The starting design is a nanobody (VHH) modelled against aspartate dehydrogenase from Eubacteriales; the target sequence may be just one domain of that protein. Everything said here about binding, structures and outcomes alike, is computed rather than measured.

Target: MFQIFKKVQRKPETQNYDPANQKPILRCSICTGEQVAGFKDLHTGKFTDIMLIKDEKDLAAFKKQYGVTEITKEF

Starting nanobody: EVQLVESGGGLVQPGRSLTLSCAASGSDASINEMGWYRQAPGKQRELVAAIVDSATGYADSVKGRFTISRDNAKNSIYLQMNSLRPEDTALYYCARLNEFNLKPEYWGQGTQVTVSS

Backbone model:
Amino acid sequence: MFQIFKKVQRKPETQNYDPANQKPILRCSICTGEQVAGFKDLHTGKFTDIMLIKDEKDLAAFKKQYGVTEITKEF
Amino acid sequence: EVQLVESGGGLVQPGRSLTLSCAASGSDASINEMGWYRQAPGKQRELVAAIVDSATGYADSVKGRFTISRDNAKNSIYLQMNSLRPEDTALYYCARLNEFNLKPEYWGQGTQVTVSS
């Protein structure tokens, strides 16, 4: 039964990101004050916006889901 | 709570420079998320510059001329204003911003900057 394999897998709650090529960023809007967690490609500088952060629970959930320990704020 | 006290305003000629200071004190006087706002007569208060941790951001009208900075030892932030113009004339306010939505939560009383010949 494939459900057992999901449990084995106690499947990591984390999704992969590539720390060699991506940096976790909390992108802040000076105009609206909104903060979006996501990843910056270290080669191209492009951002991938993942999750709107409205409070500490949102930030903690993002960190847990992606295995992020430190996140840098940028404008 | 936090108290914010601005200083450094004054009357200056166009093209000159001025530095504003904002000292934070109180039981919760964190300055990690701070902004400078200004309000000209008859206009709404507008964000001029913000500092969030090590990141800084500026309104388009002041980018390249104004610089926000933080001195943790003095628990203060600053606004260096270069190449001042008459349209920079306003009451300037320091504010502490909410960590997650960057909306001002605490305000200083303001310091007047007047740029005039």
């Amino acid at each position: 039964m494939f459900q057992i394999f999901k449990k084995v897998q106690r499947k990591p709650e984390t999704q992969n990101y590539d720390p060699a090529n991506q940096k976790p960023i909390l992108r802040c809007s000076i105009c609206t004050g909104e903060q979006v967690a996501g990843f910056k490609d270290l080669h191209t500088g492009k951002f991938t916006d993942i999750m709107l952060i409205k409070d500490e629970k949102d930030l903690a959930a993002f960190k847990k889901q992606y295995g992020v320990t430190e996140i840098t704020k940028e404008f | 709570e936090v108290q914010l006290v601005e200083s450094g305003g004054g009357l200056v000629q166009p093209g000159r420079s001025l530095t504003l200071s904002c000292a934070a004190s109180g039981s919760d006087a964190s300055i990690n998320e701070m902004g400078w706002y200004r309000q000209a007569p008859g206009k709404q208060r507008e964000l001029v510059a913000a500092i969030v941790d090590s990141a800084t951001g500026y309104a388009d009208s002041v980018k390249g001329r104004f610089t926000i900075s933080r001195d943790n030892a003095k628990n203060s932030i600053y606004l260096q204003m270069n190449s001042l113009r008459p349209e920079d004339t306003a009451l300037y306010y320091c504010a502490r911003l909410n960590e997650f939505n960057l909306k001002p939560e605490y305000w200083g009383q303001g310091t007047q900057v007047t740029v005039s010949s």

Numbering is sequential along each chain and follows no antibody scheme. The nanobody's Glu33, in CDR1, forms a salt bridge with target Lys73, and its framework residue Leu47 rests on target Ile30. In CDR2, Ala50, Val52 and Ala55 gather around target Phe75. In CDR3, Glu99 and Phe100 make backbone hydrogen bonds to target Gln35, Phe100 also lies along target Lys54, Asp55 and Glu56, and Leu102 covers target Cys28 and Gly33. Each mutant is made from and compared with the best design so far, called the template.

## Mutant 1: D53G+E99P

Asp53 in CDR2 only grazes target Lys73, while Glu99 in CDR3 bonds through the backbone to target Gln35. The calculation strongly disfavors the pair, and no reliable pose emerges. Proline lacks an amide hydrogen and restricts the backbone, which could upset that bond, though the glycine may share the blame.

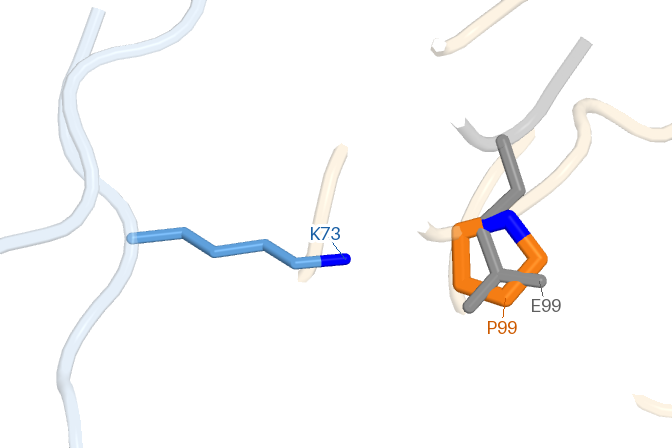
E99P near target Lys73, with the old side chain gray, the new one orange and target residues blue. The close-ups each come from a single predicted structure, whose polar contacts are dashed; the text counts only contacts that most of the models share.

## Mutant 2: D53Q+L102Y

The binder's Asp53, at the fringe of target Lys73, loses its charge, and Leu102, against target Cys28 and Gly33, becomes aromatic. By the model, this mutant is much less likely to bind. It cannot be placed with confidence; tyrosine may be too bulky here, but the two edits are not separated.

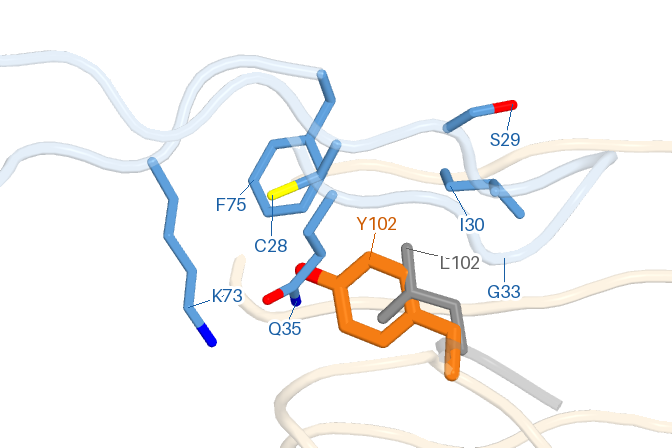
L102Y among target Cys28, Gly33, Gln35 and Phe75.

## Mutant 3: Y58G+F100M

Two binder rings are removed: Tyr58 in CDR2, which brushes target Ile30, and Phe100, which lies along target Lys54 to Glu56. The mutant scores far below the template and has no dependable pose. Flexible methionine may replace a flat ring poorly, and glycine could loosen the strand that supports CDR2.

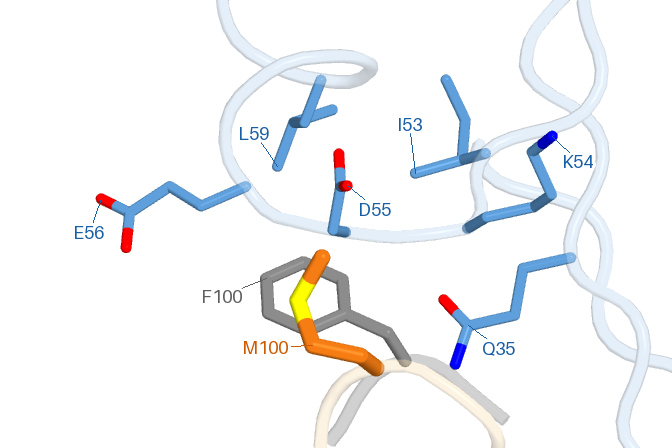
F100M laid onto the template's pose, with target Gln35, Lys54, Asp55 and Glu56.

## Mutant 4: L102S

The CDR3 leucine covering target Cys28 and Gly33 becomes a small, polar serine. This is predicted to be harmful. With the complex uncertain, I can only suggest that serine gives up hydrophobic contact and offers nothing in return.

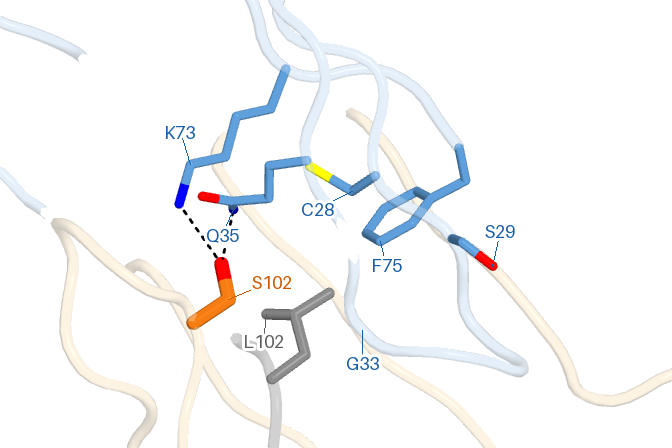
L102S beside target Cys28, Gly33 and Gln35.

## Mutant 5: E99P+L102F

Both edits fall in CDR3, at Glu99 with its backbone bond to target Gln35 and at Leu102 over target Cys28 and Gly33. The combination is heavily disfavored by the calculation, which settles on no clear arrangement. It echoes the earlier proline and tyrosine mutants, so a constrained backbone, a bulky ring or both could be responsible.

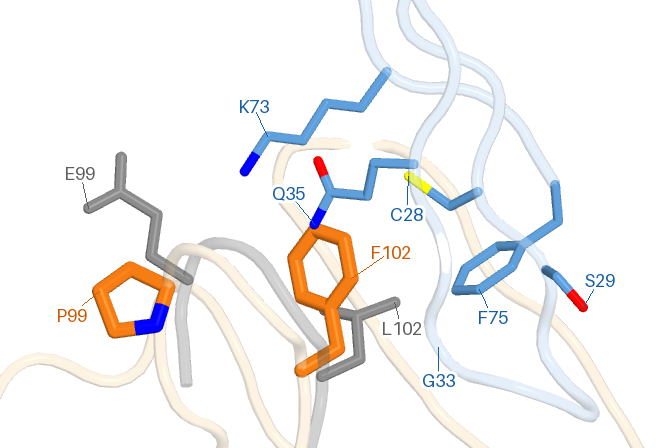
E99P+L102F superposed on the template's pose, near target Cys28, Gly33 and Gln35.

## Mutant 6: D53G+A55E

In CDR2, Asp53 scarcely reaches target Lys73, whereas Ala55 sits against target Glu74 and Phe75. Replacing both is predicted to be very harmful, and leaves no trustworthy pose. A glutamate next to target Glu74 would plausibly bring repulsion and crowding, although D53G is never tested alone.

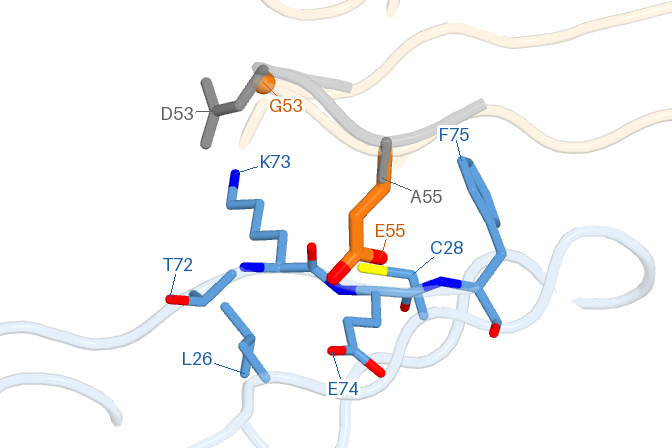
D53G+A55E laid onto the template's pose, facing target Lys73, Glu74 and Phe75.

## Mutant 7: E99R+L102D

The charge is reversed at the binder's Glu99, the backbone partner of target Gln35, and an acid replaces Leu102 over target Cys28 and Gly33. The result scores well below the template. No convincing complex forms in the model. Burying a carboxylate where leucine sat would be costly, but the arginine may matter too.

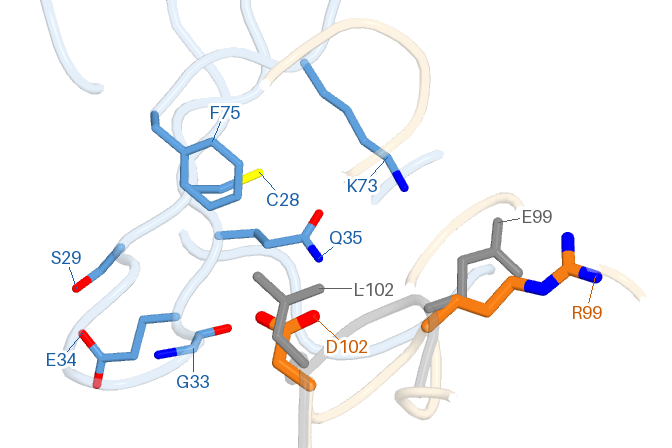
E99R+L102D overlaid on the template's pose, with target Cys28, Glu34, Gln35 and Lys73.

## Mutant 8: V52I

Val52 in CDR2, nestled against target Lys73 and Phe75, grows by one carbon. The model finds the mutant less likely to bind and cannot position it reliably. A penalty for so conservative an edit suggests there is little spare room here.

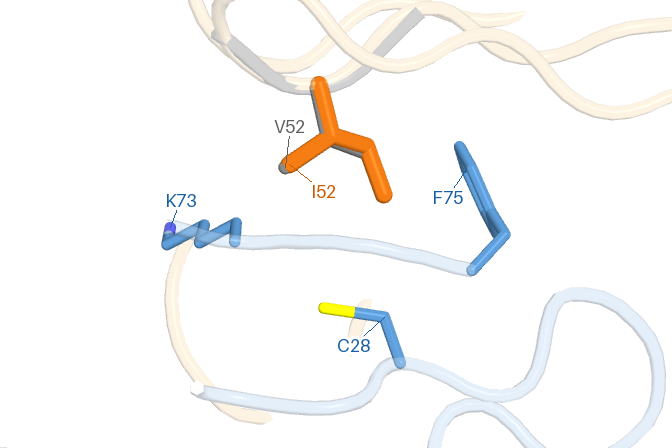
V52I next to target Cys28, Lys73 and Phe75.

## Mutant 9: L102G

The binder's Leu102 loses the whole side chain that meets target Cys28 and Gly33. The calculation favors this edit, and the mutant becomes the template. Gly102 only skims target Gly33 and Gln35, but its neighbour Asn101 now leans on target Lys54 and hydrogen-bonds to that residue's backbone. Since serine does not help, mere smallness seems insufficient. Glycine's backbone freedom, or its complete lack of a side chain, probably lets the loop settle differently.

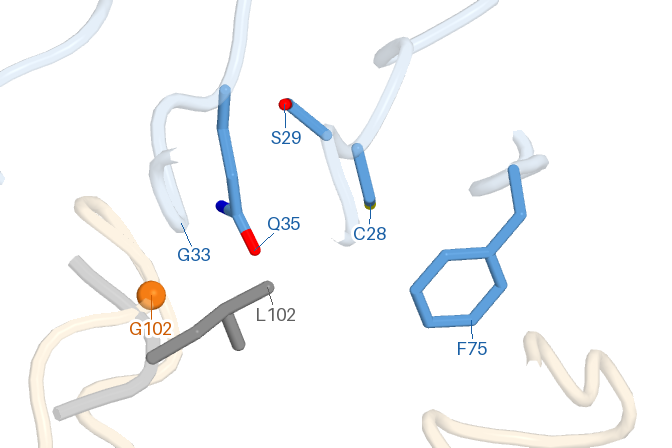
L102G with target Cys28, Gly33 and Gln35.

## Mutant 10: V52W

With Gly102 in place, tryptophan replaces the CDR2 valine that contacts target Lys73 and Phe75. Binding becomes far less likely by the model, and no pose is credible. Isoleucine and tryptophan together suggest a tight site where the cost rises with bulk.

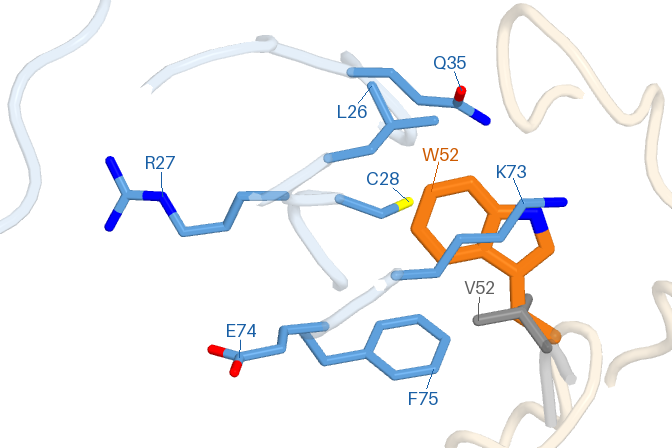
V52W amid target Leu26, Cys28, Lys73 and Phe75.

## Mutant 11: N98S

Asn98 in CDR3, which has only a glancing contact with target Gln35, is shortened to serine. The edit is predicted to do considerable harm, leaving the placement unresolved. So slight a contact does not explain this; the asparagine may help shape the loop from within.

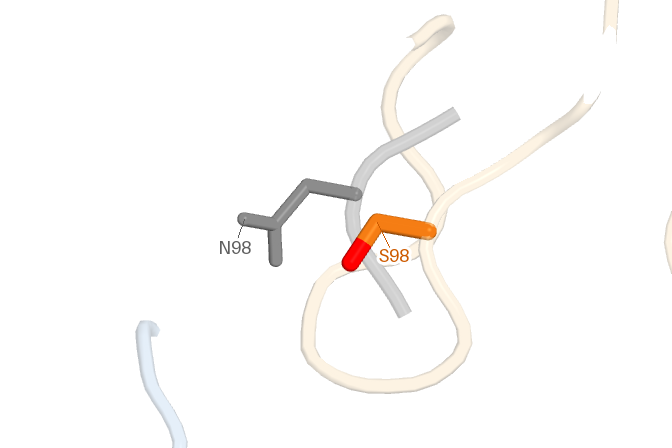
N98S, with no target residue close enough to be drawn.

## Mutant 12: A29F+N101S

Ala29 in CDR1 has no lasting contact with the target, while Asn101 in CDR3 rests on target Lys54 and bonds to its backbone. This mutant scores above the template, and both edits are carried forward. Phe29 likewise finds no steady partner, and Ser101 stays against target Lys54 without the hydrogen bond. The contacts do not account for the gain, which could come from either edit.

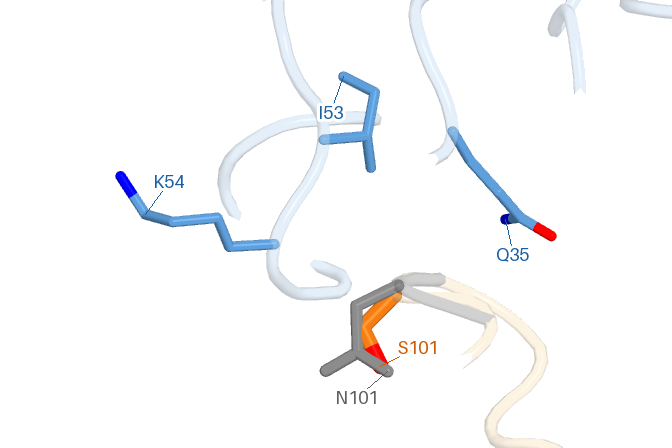
N101S alongside target Gln35, Ile53 and Lys54.

## Mutant 13: T56I+G102N

Thr56 in CDR2 lies at the edge of target Phe75, and the binder's Gly102 just meets target Gly33 and Gln35. The pair is sharply disfavored by the calculation. Ile56 remains peripheral. Asn102 presses on both of its target neighbours and bonds to the backbone of target Gly33, but Ser101 loses target Lys54. The added contacts may come at the price of displacing the loop, though the isoleucine cannot be cleared.

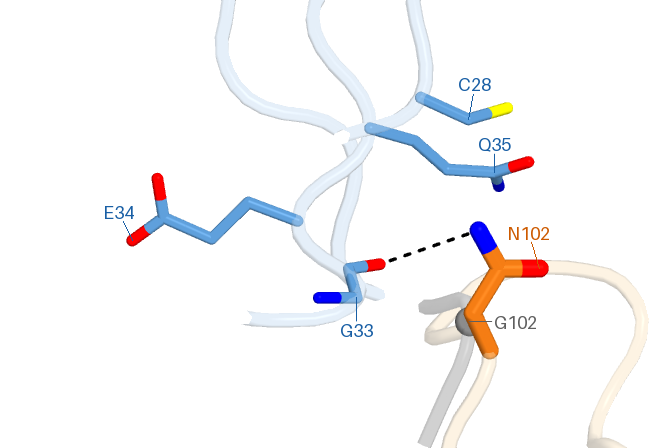
G102N facing target Cys28, Gly33, Glu34 and Gln35.

## Mutant 14: E33D+V52A

Two binder side chains get shorter: Glu33, salt-bridged to target Lys73, and Val52, against target Lys73 and Phe75. By the model this mutant is more likely to bind, so it takes over as the template. Asp33 keeps the salt bridge and Ala52 keeps both partners. Shorter residues may let the surfaces fit more easily, which agrees with the penalties for larger ones at binder position 52, but neither edit can claim the gain alone.

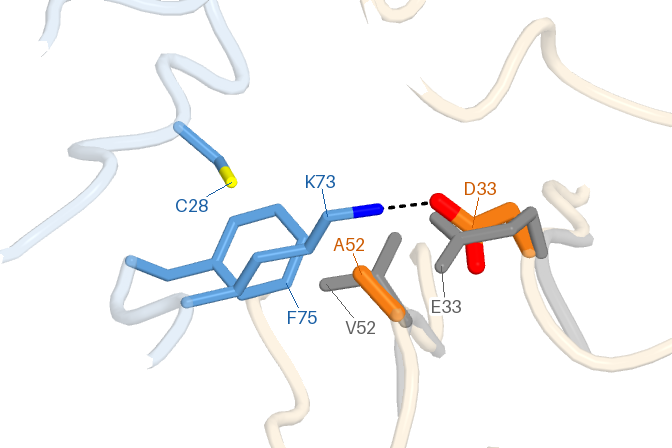
E33D+V52A beside target Cys28, Lys73 and Phe75.

## Mutant 15: F100K

In the template, the binder's Phe100 lies across target Asp55, Glu56 and Leu59 and retains its backbone bond to target Gln35. Lysine here is predicted to be highly harmful. It keeps that bond and forms a salt bridge with target Glu56, but gives up target Asp55 and Leu59. The binder's Ser101 leaves target Lys54 and gains a backbone bond to target Gln35, while Glu99 loses its own. An exposed ion pair apparently cannot replace a broad ring that seats the loop.

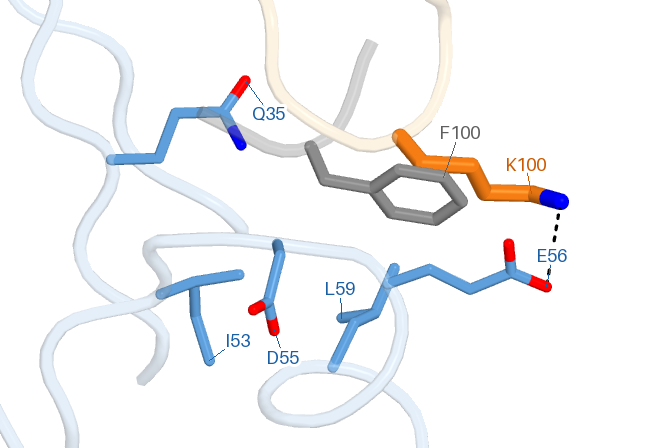
F100K near target Gln35, Asp55, Glu56 and Leu59.

## Mutant 16: S101A+G102H

In CDR3, Ser101 contacts target Lys54, and Gly102 lightly touches target Gly33 and Gln35. With both replaced, the design scores far below the template. His102 reaches target Cys28, Gly33, Gln35 and Phe75, while Ala101 makes only faint contacts, including the one with target Lys54. Filling position 102 may again pull its neighbour away, or the serine hydroxyl may be missed.

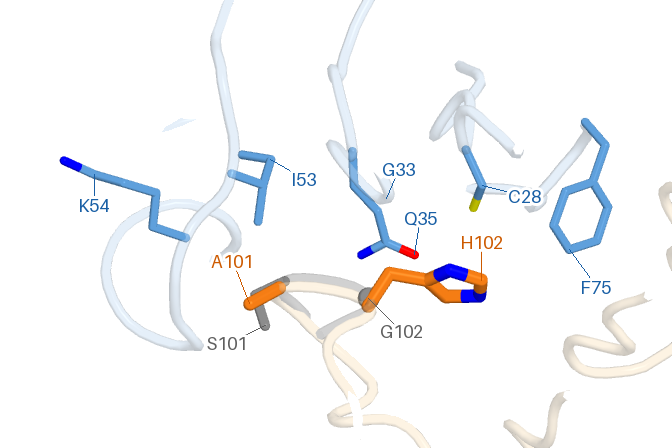
S101A+G102H among target Cys28, Gly33, Gln35, Lys54 and Phe75.

## Mutant 17: T56L

Leucine replaces the CDR2 threonine on the margin of target Phe75. The edit is predicted to be harmless but no real help, and the template stays as it is. Leu56 makes the same marginal contact, so its extra hydrophobic surface probably goes unused.

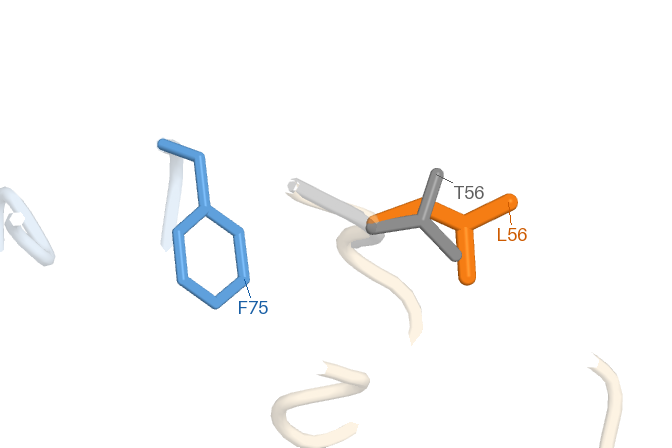
T56L next to target Phe75.

## Mutant 18: A59F+S101Q

Ala59 in CDR2 hardly meets target Ile30, and Ser101 in CDR3 rests on target Lys54. Enlarging both makes binding much less likely, by the model. Phe59 still only grazes its neighbour. Gln101 holds target Lys54 and bonds to its backbone, while the binder's Phe100 picks up target Ile53 and loses its backbone bond to target Gln35. The longer glutamine may shift the loop off that strand, although A59F could contribute.

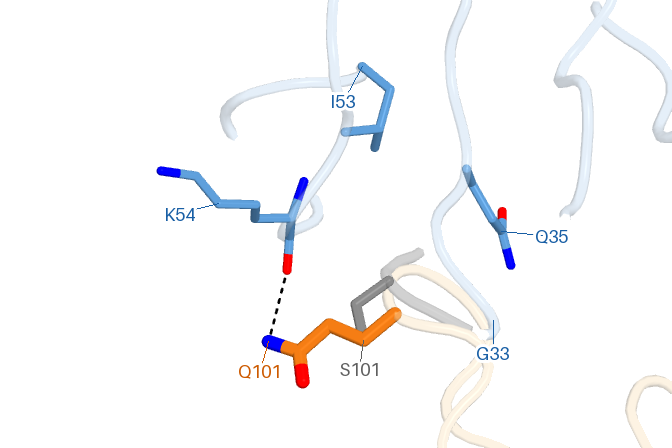
S101Q with target Gly33, Gln35, Ile53 and Lys54.

## Mutant 19: D33E+G102N

The binder's Asp33, paired with target Lys73, returns to glutamate, and Gly102, just touching target Gly33 and Gln35, becomes asparagine. The calculation disfavors this by a wide margin. Glu33 keeps the salt bridge and lies against the lysine, and Asn102 contacts target Gln35. However, Glu99 loses its backbone bond to that glutamine, and Ser101 parts from target Lys54. Both G102N mutants lose this last contact, which points to the asparagine without isolating it.

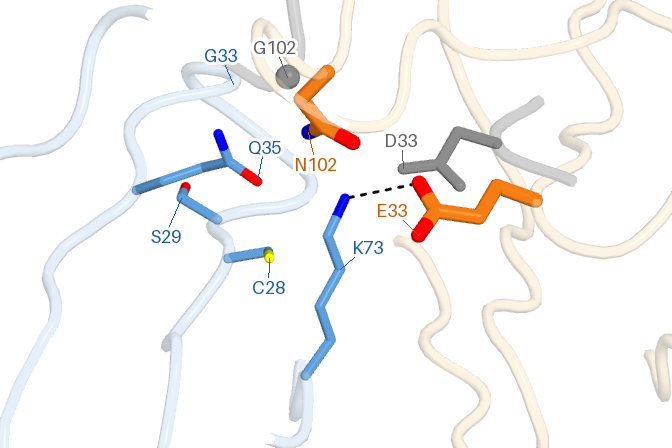
D33E+G102N near target Gly33, Gln35 and Lys73.

## The final design

The best design is mutant 14, which carries A29F+E33D+V52A+N101S+L102G. It scores far above the starting nanobody, and its interface is predicted with confidence.

Final nanobody: EVQLVESGGGLVQPGRSLTLSCAASGSDFSINDMGWYRQAPGKQRELVAAIADSATGYADSVKGRFTISRDNAKNSIYLQMNSLRPEDTALYYCARLNEFSGKPEYWGQGTQVTVSS

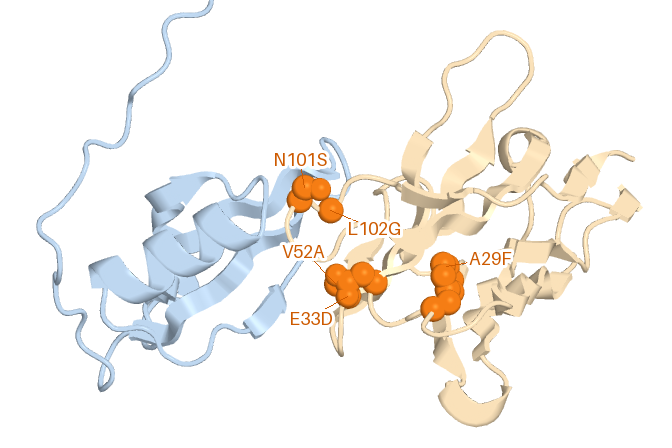
The whole final complex, with the target pale blue, the binder pale orange and the side chains that differ from the start as orange spheres.

## What this target wants

The predictions favor a compact binder surface around target Lys73 and Phe75: an acid at position 33 for the salt bridge, aspartate in the best design, and alanines at 50, 52 and 55. Framework Leu47 supplies a hydrophobic contact with target Ile30. Anything larger than valine at binder position 52 looks unwelcome, as may glutamate at 55, whereas 56 accepts threonine or leucine.

In CDR3, the model favors backbone hydrogen bonds from Glu99 to target Gln35 and Lys73 and from Phe100 to target Gln35, with the phenyl ring spread over target Asp55, Glu56 and Leu59. It also favors keeping the binder's Asn98, resting Ser101 on target Lys54 and leaving glycine at 102. Proline at 99 is suspect, though seen only alongside other edits. Above all, the predictions argue against side chains at binder positions 100 to 102 that gain a contact of their own while the loop loses its hold on target Gln35 or Lys54.